User: What is the target, and where does the binder sit?

Expert: It is a DUF305 domain-containing protein from Actinomycetes, possibly a single domain of it. The site is a largely helical surface mixing nonpolar and charged residues, met by the minibinder's third and fourth helices. Every structure and binding verdict here comes from computation, not measurement.

User: Here is the target: MATEMLHTYMQDHHAGAAAGLDLFRRVAEHHDDPHVREVVSRIGDETVEDLKALEELMTLAGTSPSPLKDLPAKASEKLGQLKPNRRLADRSPLSDLVELEALTLAATGKKLGFRALLEIEDPRLPTPTLQNLFDRAEQHARDLEELRVKCADVLKKQ

And the starting binder: VDLDDIDDIDDPELRELVREYRDLLEEADENPDLDQETVDEYSDAIQQLIPLVRATEDDPADFAAFLPLLAFFVRQYRFYLEAQRAARRRRRR

In silico complex, binder last:
């Protein structure tokens, strides 16, 4: 794969991970269920670690995060800070489900992104590091899907 | 999502992402060597995200949170197709 294509891909992955992290943080602070807050908070902390690991991989590949591509995530964080109680949407049981769907999709995106880097087999990128990141993203997606299913069960009883 | 209604999307960035997704679907159909499970994972995620992003258009904070997630999936799908084309050319040699 051409180096410029790899760099563009990694910069796009970083921007997506930054957006996902903002979403994890907002849900961990806001969600009504303390169990969901605890699980999402842990996944958010681990996502910070994943983002730092991605930045290290980018350095090994000879690139760095793009401030321009990261800009939408930074704007979302600042706009959210202007809202009282920093809710993603008006509170209803359906809003809780939509938030968990979005988090599950964010974790799925991390999984697919690390899988693609594994498949490229670029010698600059250490396979054990990528495998650990992929495995953790897969576990995050499973954990979030479990929360989403439990949230959907609550809506069925209403 | 109905891809025939792209011009009805008001936000220009969202409209361009949905156009790109339509192009990706056509390009994926042209490559018989793709892993269909991977293709389905991308298309399923994007199909779920488009209505979510549209539902947030009236809330700038929520729209700004969800639009980059959609952009991420669309761009990752583009990268996957490009990587698979490069791998296909190498196998022919």
């Amino acid at each position: 794969m051409a180096t410029e294509m790899l760099h563009t891909y990694m910069q796009d992955h970083h921007a997506g991970a930054a957006a996902g992290l903002d979403l994890f943080r907002r849900v961990a602070e806001h969600h009504d269920d303390p169990h969901v807050r605890e699980v999402v908070s842990r996944i958010g902390d681990e996502t910070v670690e994943d983002l730092k690991a991605l930045e290290e991989l980018m350095t090994l590949a000879g690139t760095s995060p793009s401030p321009l591509k990261d800009l939408p995530a930074k704007a979302s964080e600042k706009l959210g800070q202007l809202k009282p109680n920093r809710r993603l949407a008006d509170r209803s049981p359906l809003s809780d489900l939509v938030e968990l769907e979005a988090l599950t999709l964010a974790a799925t995106g991390k999984k697919l992104g690390f899988r693609a880097l594994l498949e490229i087999e670029d010698p600059r990128l250490p396979t054990p590091t990528l495998q650990n990141l992929f495995d953790r993203a897969e576990q995050h997606a499973r954990d979030l899907e479990e929360l989403r299913v439990k949230c959907a069960d609550v809506l069925k009883k209403q | 999502v109905d891809l025939d209604d792209i011009d009805d999307i008001d936000d220009p960035e969202l409209r361009e992402l949905v156009r790109e997704y339509r192009d990706l679907l056509e390009e994926a159909d042209e490559n018989p060597d793709l892993d269909q499970e991977t293709v389905d994972e991308y298309s399923d995620a994007i199909q779920q995200l488009i209505p979510l992003v549209r539902a947030t258009e009236d809330d700038p904070a929520d729209f700004a949170a969800f639009l980059p997630l959609l952009a991420f999936f669309v761009r990752q799908y583009r990268f996957y197709l490009e990587a698979q084309r490069a791998a296909r050319r190498r196998r022919r040699r």

What happens with binder mutations Glu41 to Asp and Asp62 to Leu?

Expert: Predicted affinity is lower. On helix 3, the shorter Asp41 keeps the salt bridge to target Arg115 but loses the one to Lys111. On helix 4, Leu62 trades a salt bridge with target Arg26 for contact with Val98. Either loss could matter.

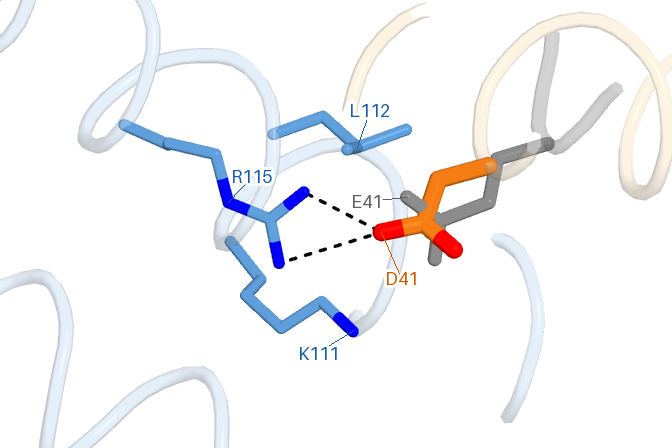
Glu41 to Asp near target Lys111, Leu112 and Arg115, with the old side chain gray, the new orange and target residues blue. Dashes in these pictures mark polar contacts in a single prediction; the description keeps to bonds found in a majority of the models.

User: What about Phe72 to Leu with Phe73 to Trp, on helix 4?

Expert: This mutant is predicted to impair binding. Originally, Phe72 lies against target His13, Gly16 and Gly109, and Phe73 against Leu105, Thr108 and Gly109. Glycines leave room for flat rings, a fit these mutations may disturb, but the mutant cannot be placed reliably.

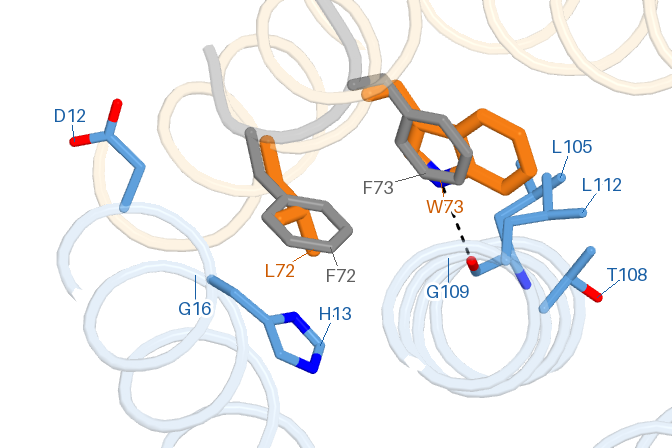
Phe72 to Leu and Phe73 to Trp near target His13, Gly16, Leu105 and Gly109.

User: And Phe72 to His, Gln76 to Asn and Ala83 to Phe?

Expert: Predicted affinity is about the same. His72 retains only target Gly16, and Asn76 touches Tyr9 without the former hydrogen bond. Further along helix 4, Phe83 spreads over target Met1, Met5, Tyr9, Ala116 and Ile120, perhaps compensating.

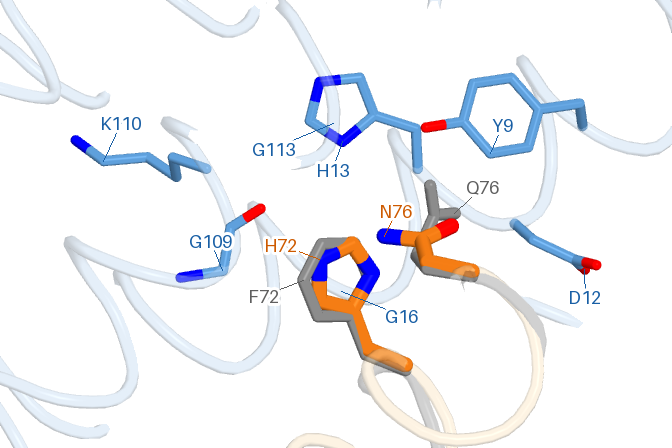
Phe72 to His and Gln76 to Asn near target Tyr9, His13 and Gly16.

User: How do Glu41 to Met and Pro60 to Ile fare?

Expert: Predicted affinity is much lower. Uncharged methionine cannot replace Glu41's salt bridges to target Lys111 and Arg115, while Pro60, starting helix 4, only grazed target Leu79. The lost charge is a plausible cause, though the mutant's placement is uncertain.

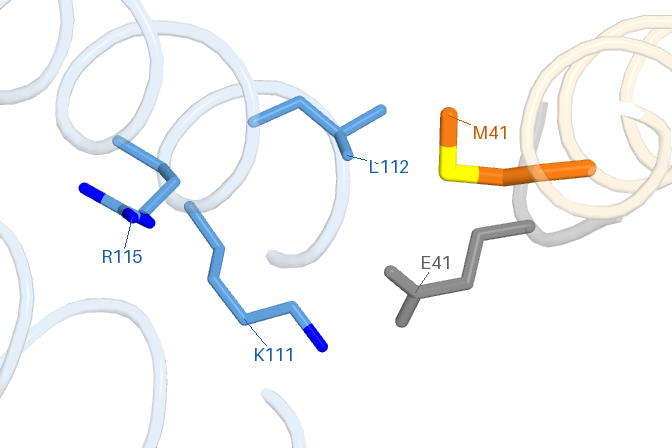
Glu41 to Met near target Lys111, Leu112 and Arg115.

User: What about Pro60 to Glu and Glu82 to Ile?

Expert: Predicted binding is essentially unchanged. Glu60 finds no lasting partner, and Ile82, on helix 4, rests against target Met5 as the glutamate did. The starting design remains the current lead.

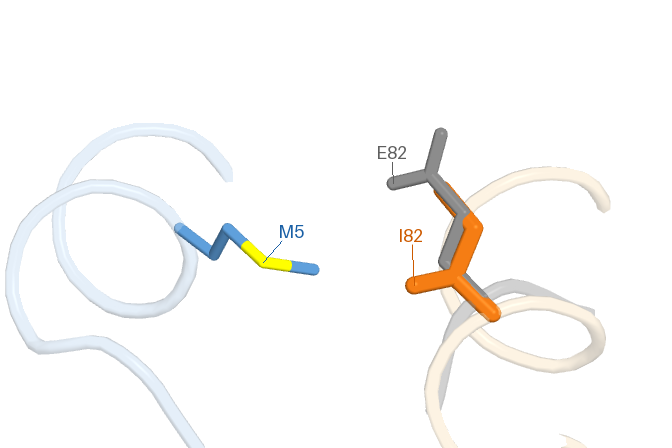
Glu82 to Ile beside target Met5.

User: And Asp59 to Ile with Phe72 to Asp?

Expert: The pair is predicted to impair binding severely. Loop residue 59 can no longer form its salt bridge with target Lys83, and a carboxylate replaces the ring over target Gly16 and Gly109. Burying charge there is probably costly, but no dependable pose emerges.

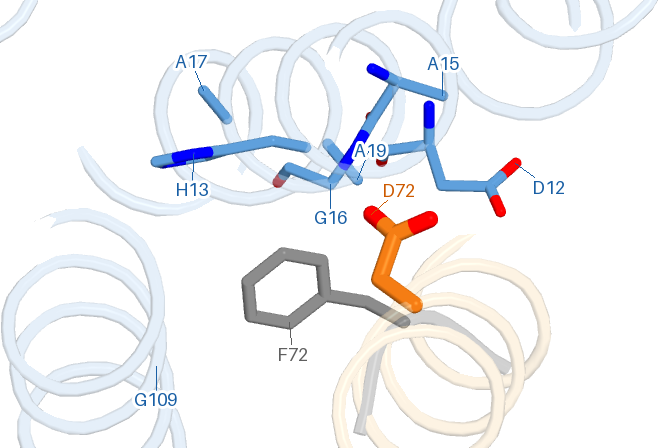
Phe72 to Asp, overlaid on the current lead's pose, near target His13, Gly16 and Gly109.

User: What do Gln48 to Arg, Pro68 to Arg and Phe72 to Trp do?

Expert: Predicted affinity is higher, and this becomes the current lead. On helix 3, Arg48 keeps glutamine's contact with target Leu105 and adds salt bridges to Glu101 and Glu145, despite nearby Arg148. Arg68 meets target Ala19 and Pro72, as proline did. Trp72 covers target Gly16 and Gly109, exchanging His13 for Lys110. Charge pairing and the broader ring may both contribute.

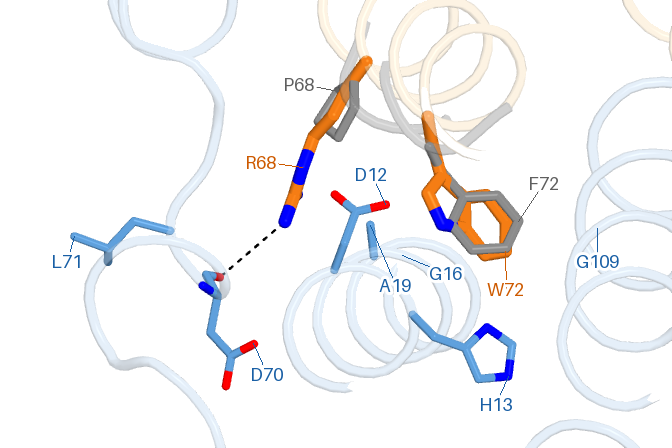
Phe72 to Trp and Pro68 to Arg near target Gly16, Ala19 and Gly109.

User: From there, what about Asp59 to Lys and Phe63 to Asn?

Expert: Predicted affinity holds roughly level, so neither is kept. Residue 59 leaves target Arg86 and just brushes Ser95, while residue 63, on helix 4, loses target Leu79. These contacts seem dispensable.

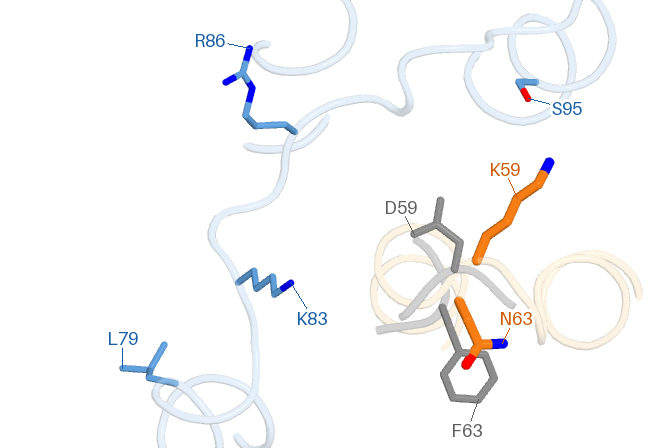
Asp59 to Lys and Phe63 to Asn near target Leu79, Arg86 and Ser95.

User: And Glu41 to Ser with Arg48 to Phe?

Expert: Predicted affinity is far lower. Serine cannot form salt bridges with target Lys111 and Arg115, nor phenylalanine with Glu101 and Glu145. Helix 3 presumably loses its electrostatic anchors, although the modelled arrangement is too uncertain to show this.

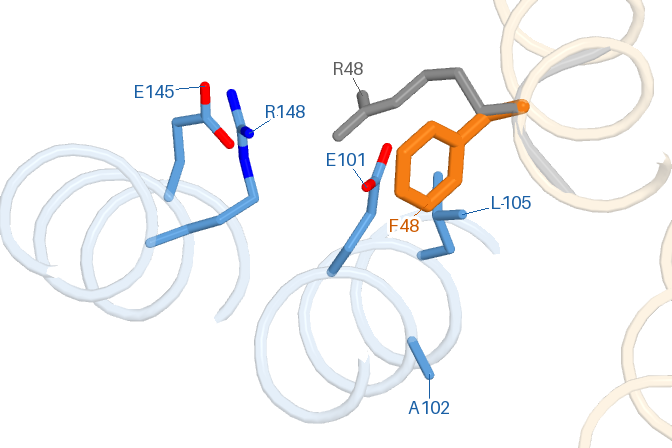
Arg48 to Phe, overlaid on the current lead's pose, near target Glu101, Leu105 and Glu145.

User: How about Thr38 to Gln, Arg48 to Tyr and Phe66 to Ile?

Expert: Together they are predicted to impair binding greatly. Tyr48 offers target Glu101 a hydrogen bond, but the salt bridges disappear. Ile66, on helix 4, keeps target Ala102 and loses Val98. On helix 3, residue 38 moves its hydrogen bond from target Arg115 to the Leu112 backbone. The blame cannot be apportioned.

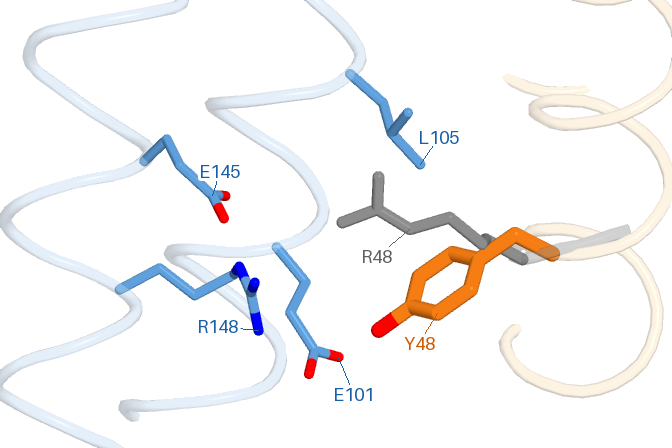
Arg48 to Tyr near target Glu101, Leu105, Glu145 and Arg148.

User: And Arg48 to Leu with Pro60 to Val?

Expert: Predicted affinity is much lower. Leu48 touches only target Leu105, and Val60 loses proline's contact with Lys83. Since glutamate at 60 was tolerated earlier, losing arginine's salt bridges is the likelier cause.

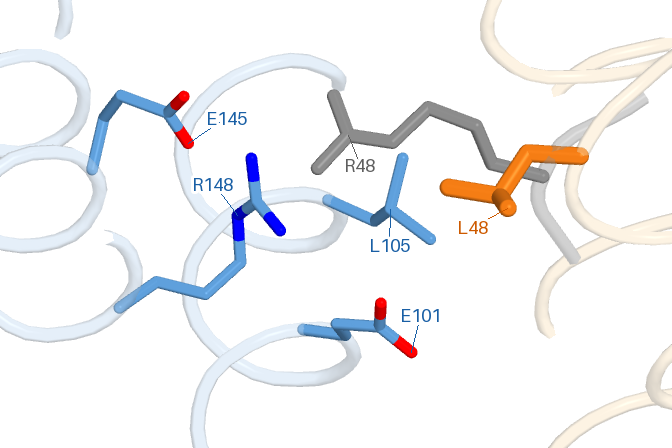
Arg48 to Leu near target Glu101, Leu105 and Glu145.

User: What happens with Gln47 to Glu and Asp62 to Tyr?

Expert: They are predicted to improve binding, and both join the current lead. Asp62 paired with target Arg26 but sat near the like-charged Glu99. Tyr62 gives up that salt bridge, hydrogen-bonds to Glu99 and leans on target Leu79. Residue 47, on helix 3, has no consistent target contact either way, so relieved repulsion and the new bond plausibly explain the gain.

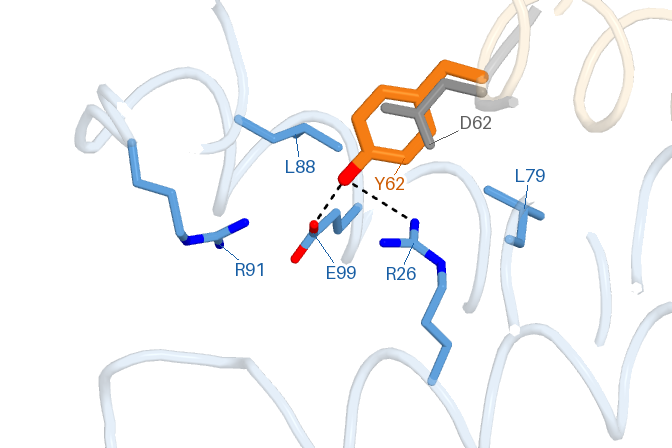
Asp62 to Tyr near target Arg26, Leu79 and Glu99.

User: What about Arg68 to Pro and Trp72 to Phe?

Expert: Restoring these starting residues is predicted to impair binding. Pro68 loses arginine's contacts with target Pro72 and Ala75. Phe72 still covers target Gly16 and Gly109 but exchanges Ala17 and Lys110 for Asp12 and His13. Binder Arg75 also loses its salt bridge to target Asp12. At least one of the larger side chains apparently helps.

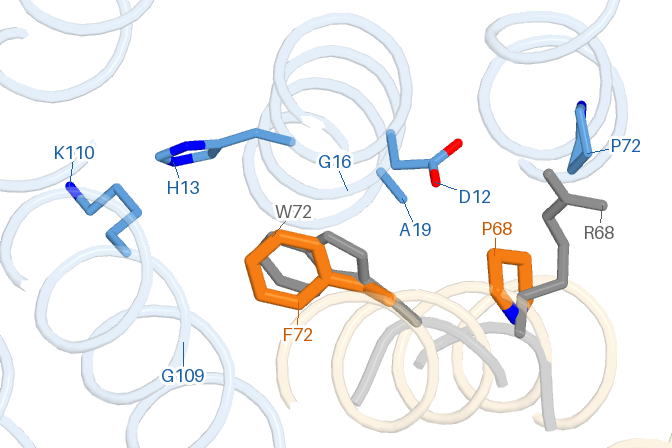
Trp72 to Phe and Arg68 to Pro near target Gly16, Pro72, Gly109 and Lys110.

User: And Ala55 to Leu with Phe79 to Trp?

Expert: Predicted affinity is higher, making this the current lead. On helix 4, Trp79 keeps target Met5, Tyr9 and Ile120 and reaches Ala116 instead of Met1. On helix 3, Leu55 skims target Val98, which alanine missed. The larger ring may fill its nonpolar patch better, though neither mutation is tested alone.

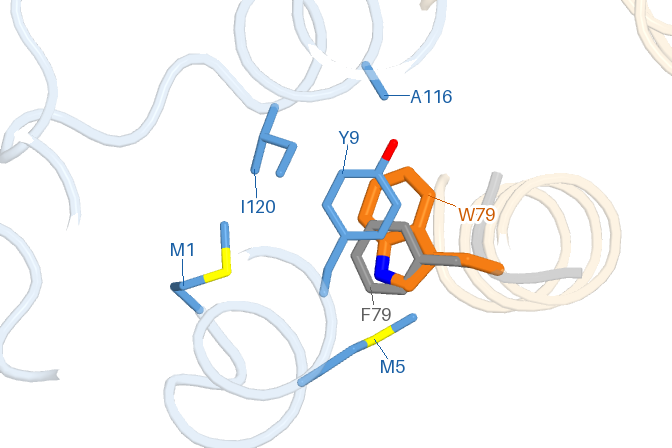
Phe79 to Trp near target Met5, Tyr9, Ala116 and Ile120.

User: How do Leu52 to Ile and Leu69 to Ala fare?

Expert: Predicted affinity is far lower. Ile52, on helix 3, keeps target Glu101 but loses Val98 and Ala102, while Ala69, on helix 4, no longer reaches target Ala106. The binder shifts, suggesting that one or both leucines help seat it.

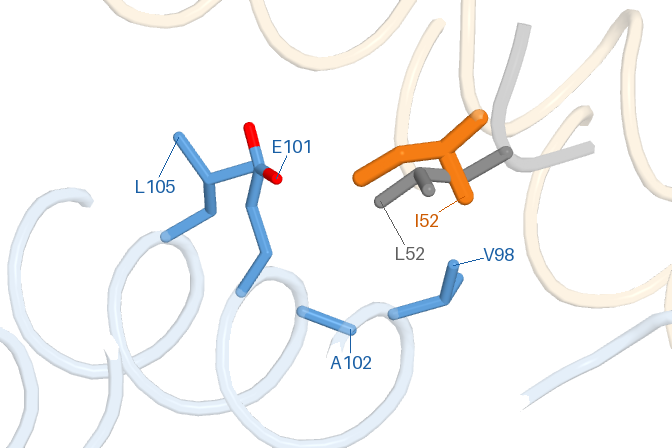
Leu52 to Ile near target Val98, Glu101 and Ala102.

User: What about Tyr62 to Leu, Trp72 to Phe and Trp79 to Arg?

Expert: This mutant is predicted to impair binding sharply. Leu62 touches target Arg26 but cannot hydrogen-bond to Glu99. Phe72 retains only target Gly16 and Gly109. Arg79 leaves Met5, Ala116 and Ile120 for a salt bridge with target Asp12, near the like-charged Lys69. Binder Gln76 also loses its hydrogen bonds to the target backbone. The new salt bridge apparently cannot offset these losses.

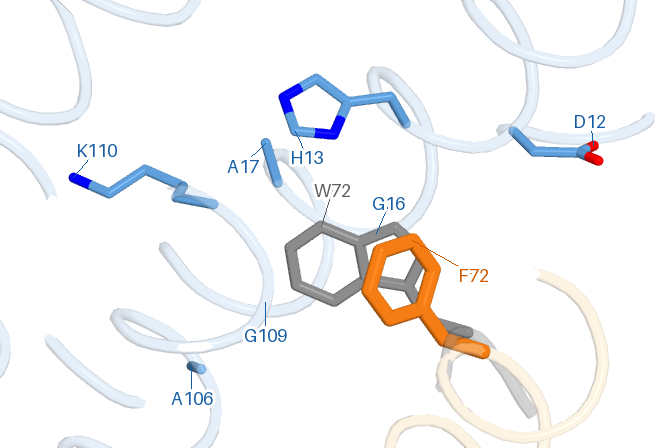
Trp72 to Phe near target His13, Gly16, Ala17, Gly109 and Lys110.

User: Which design is best overall?

Expert: The one carrying Glu47, Arg48, Leu55, Tyr62, Arg68, Trp72 and Trp79. Its modelled interface is confident, and its predicted affinity is much higher than the starting design's.

Its sequence is: VDLDDIDDIDDPELRELVREYRDLLEEADENPDLDQETVDEYSDAIERLIPLVRLTEDDPAYFAAFLRLLAWFVRQYRWYLEAQRAARRRRRR

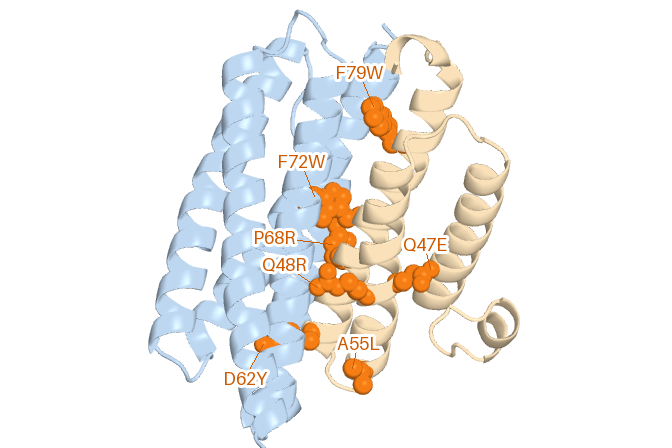
The final complex, with the target pale blue, the binder pale orange and side chains differing from the start as orange spheres.

User: So what does this target want from a binder?

Expert: Mutations came in groups, so individual roles are inferred. On helix 4, the predictions favor broad aromatics: Trp72 over target Gly16 and Gly109, Phe73 beside Leu105, and Trp79 against Met5, Tyr9, Ala116 and Ile120. Binder Leu52, Phe66 and Leu69 supply nonpolar cover from target Val98 to Ala106.

They also favor matched polar partners: binder Glu41 for target Lys111 and Arg115, Arg48 for target Glu101, and Tyr62 donating a hydrogen bond to target Glu99. Binder positions 59, 63 and 82 look more forgiving.

They argue against shortening or neutralizing Glu41, replacing Arg48 with an uncharged residue, putting leucine at 62, trimming Leu69, or placing aspartate at 72 or arginine at 79.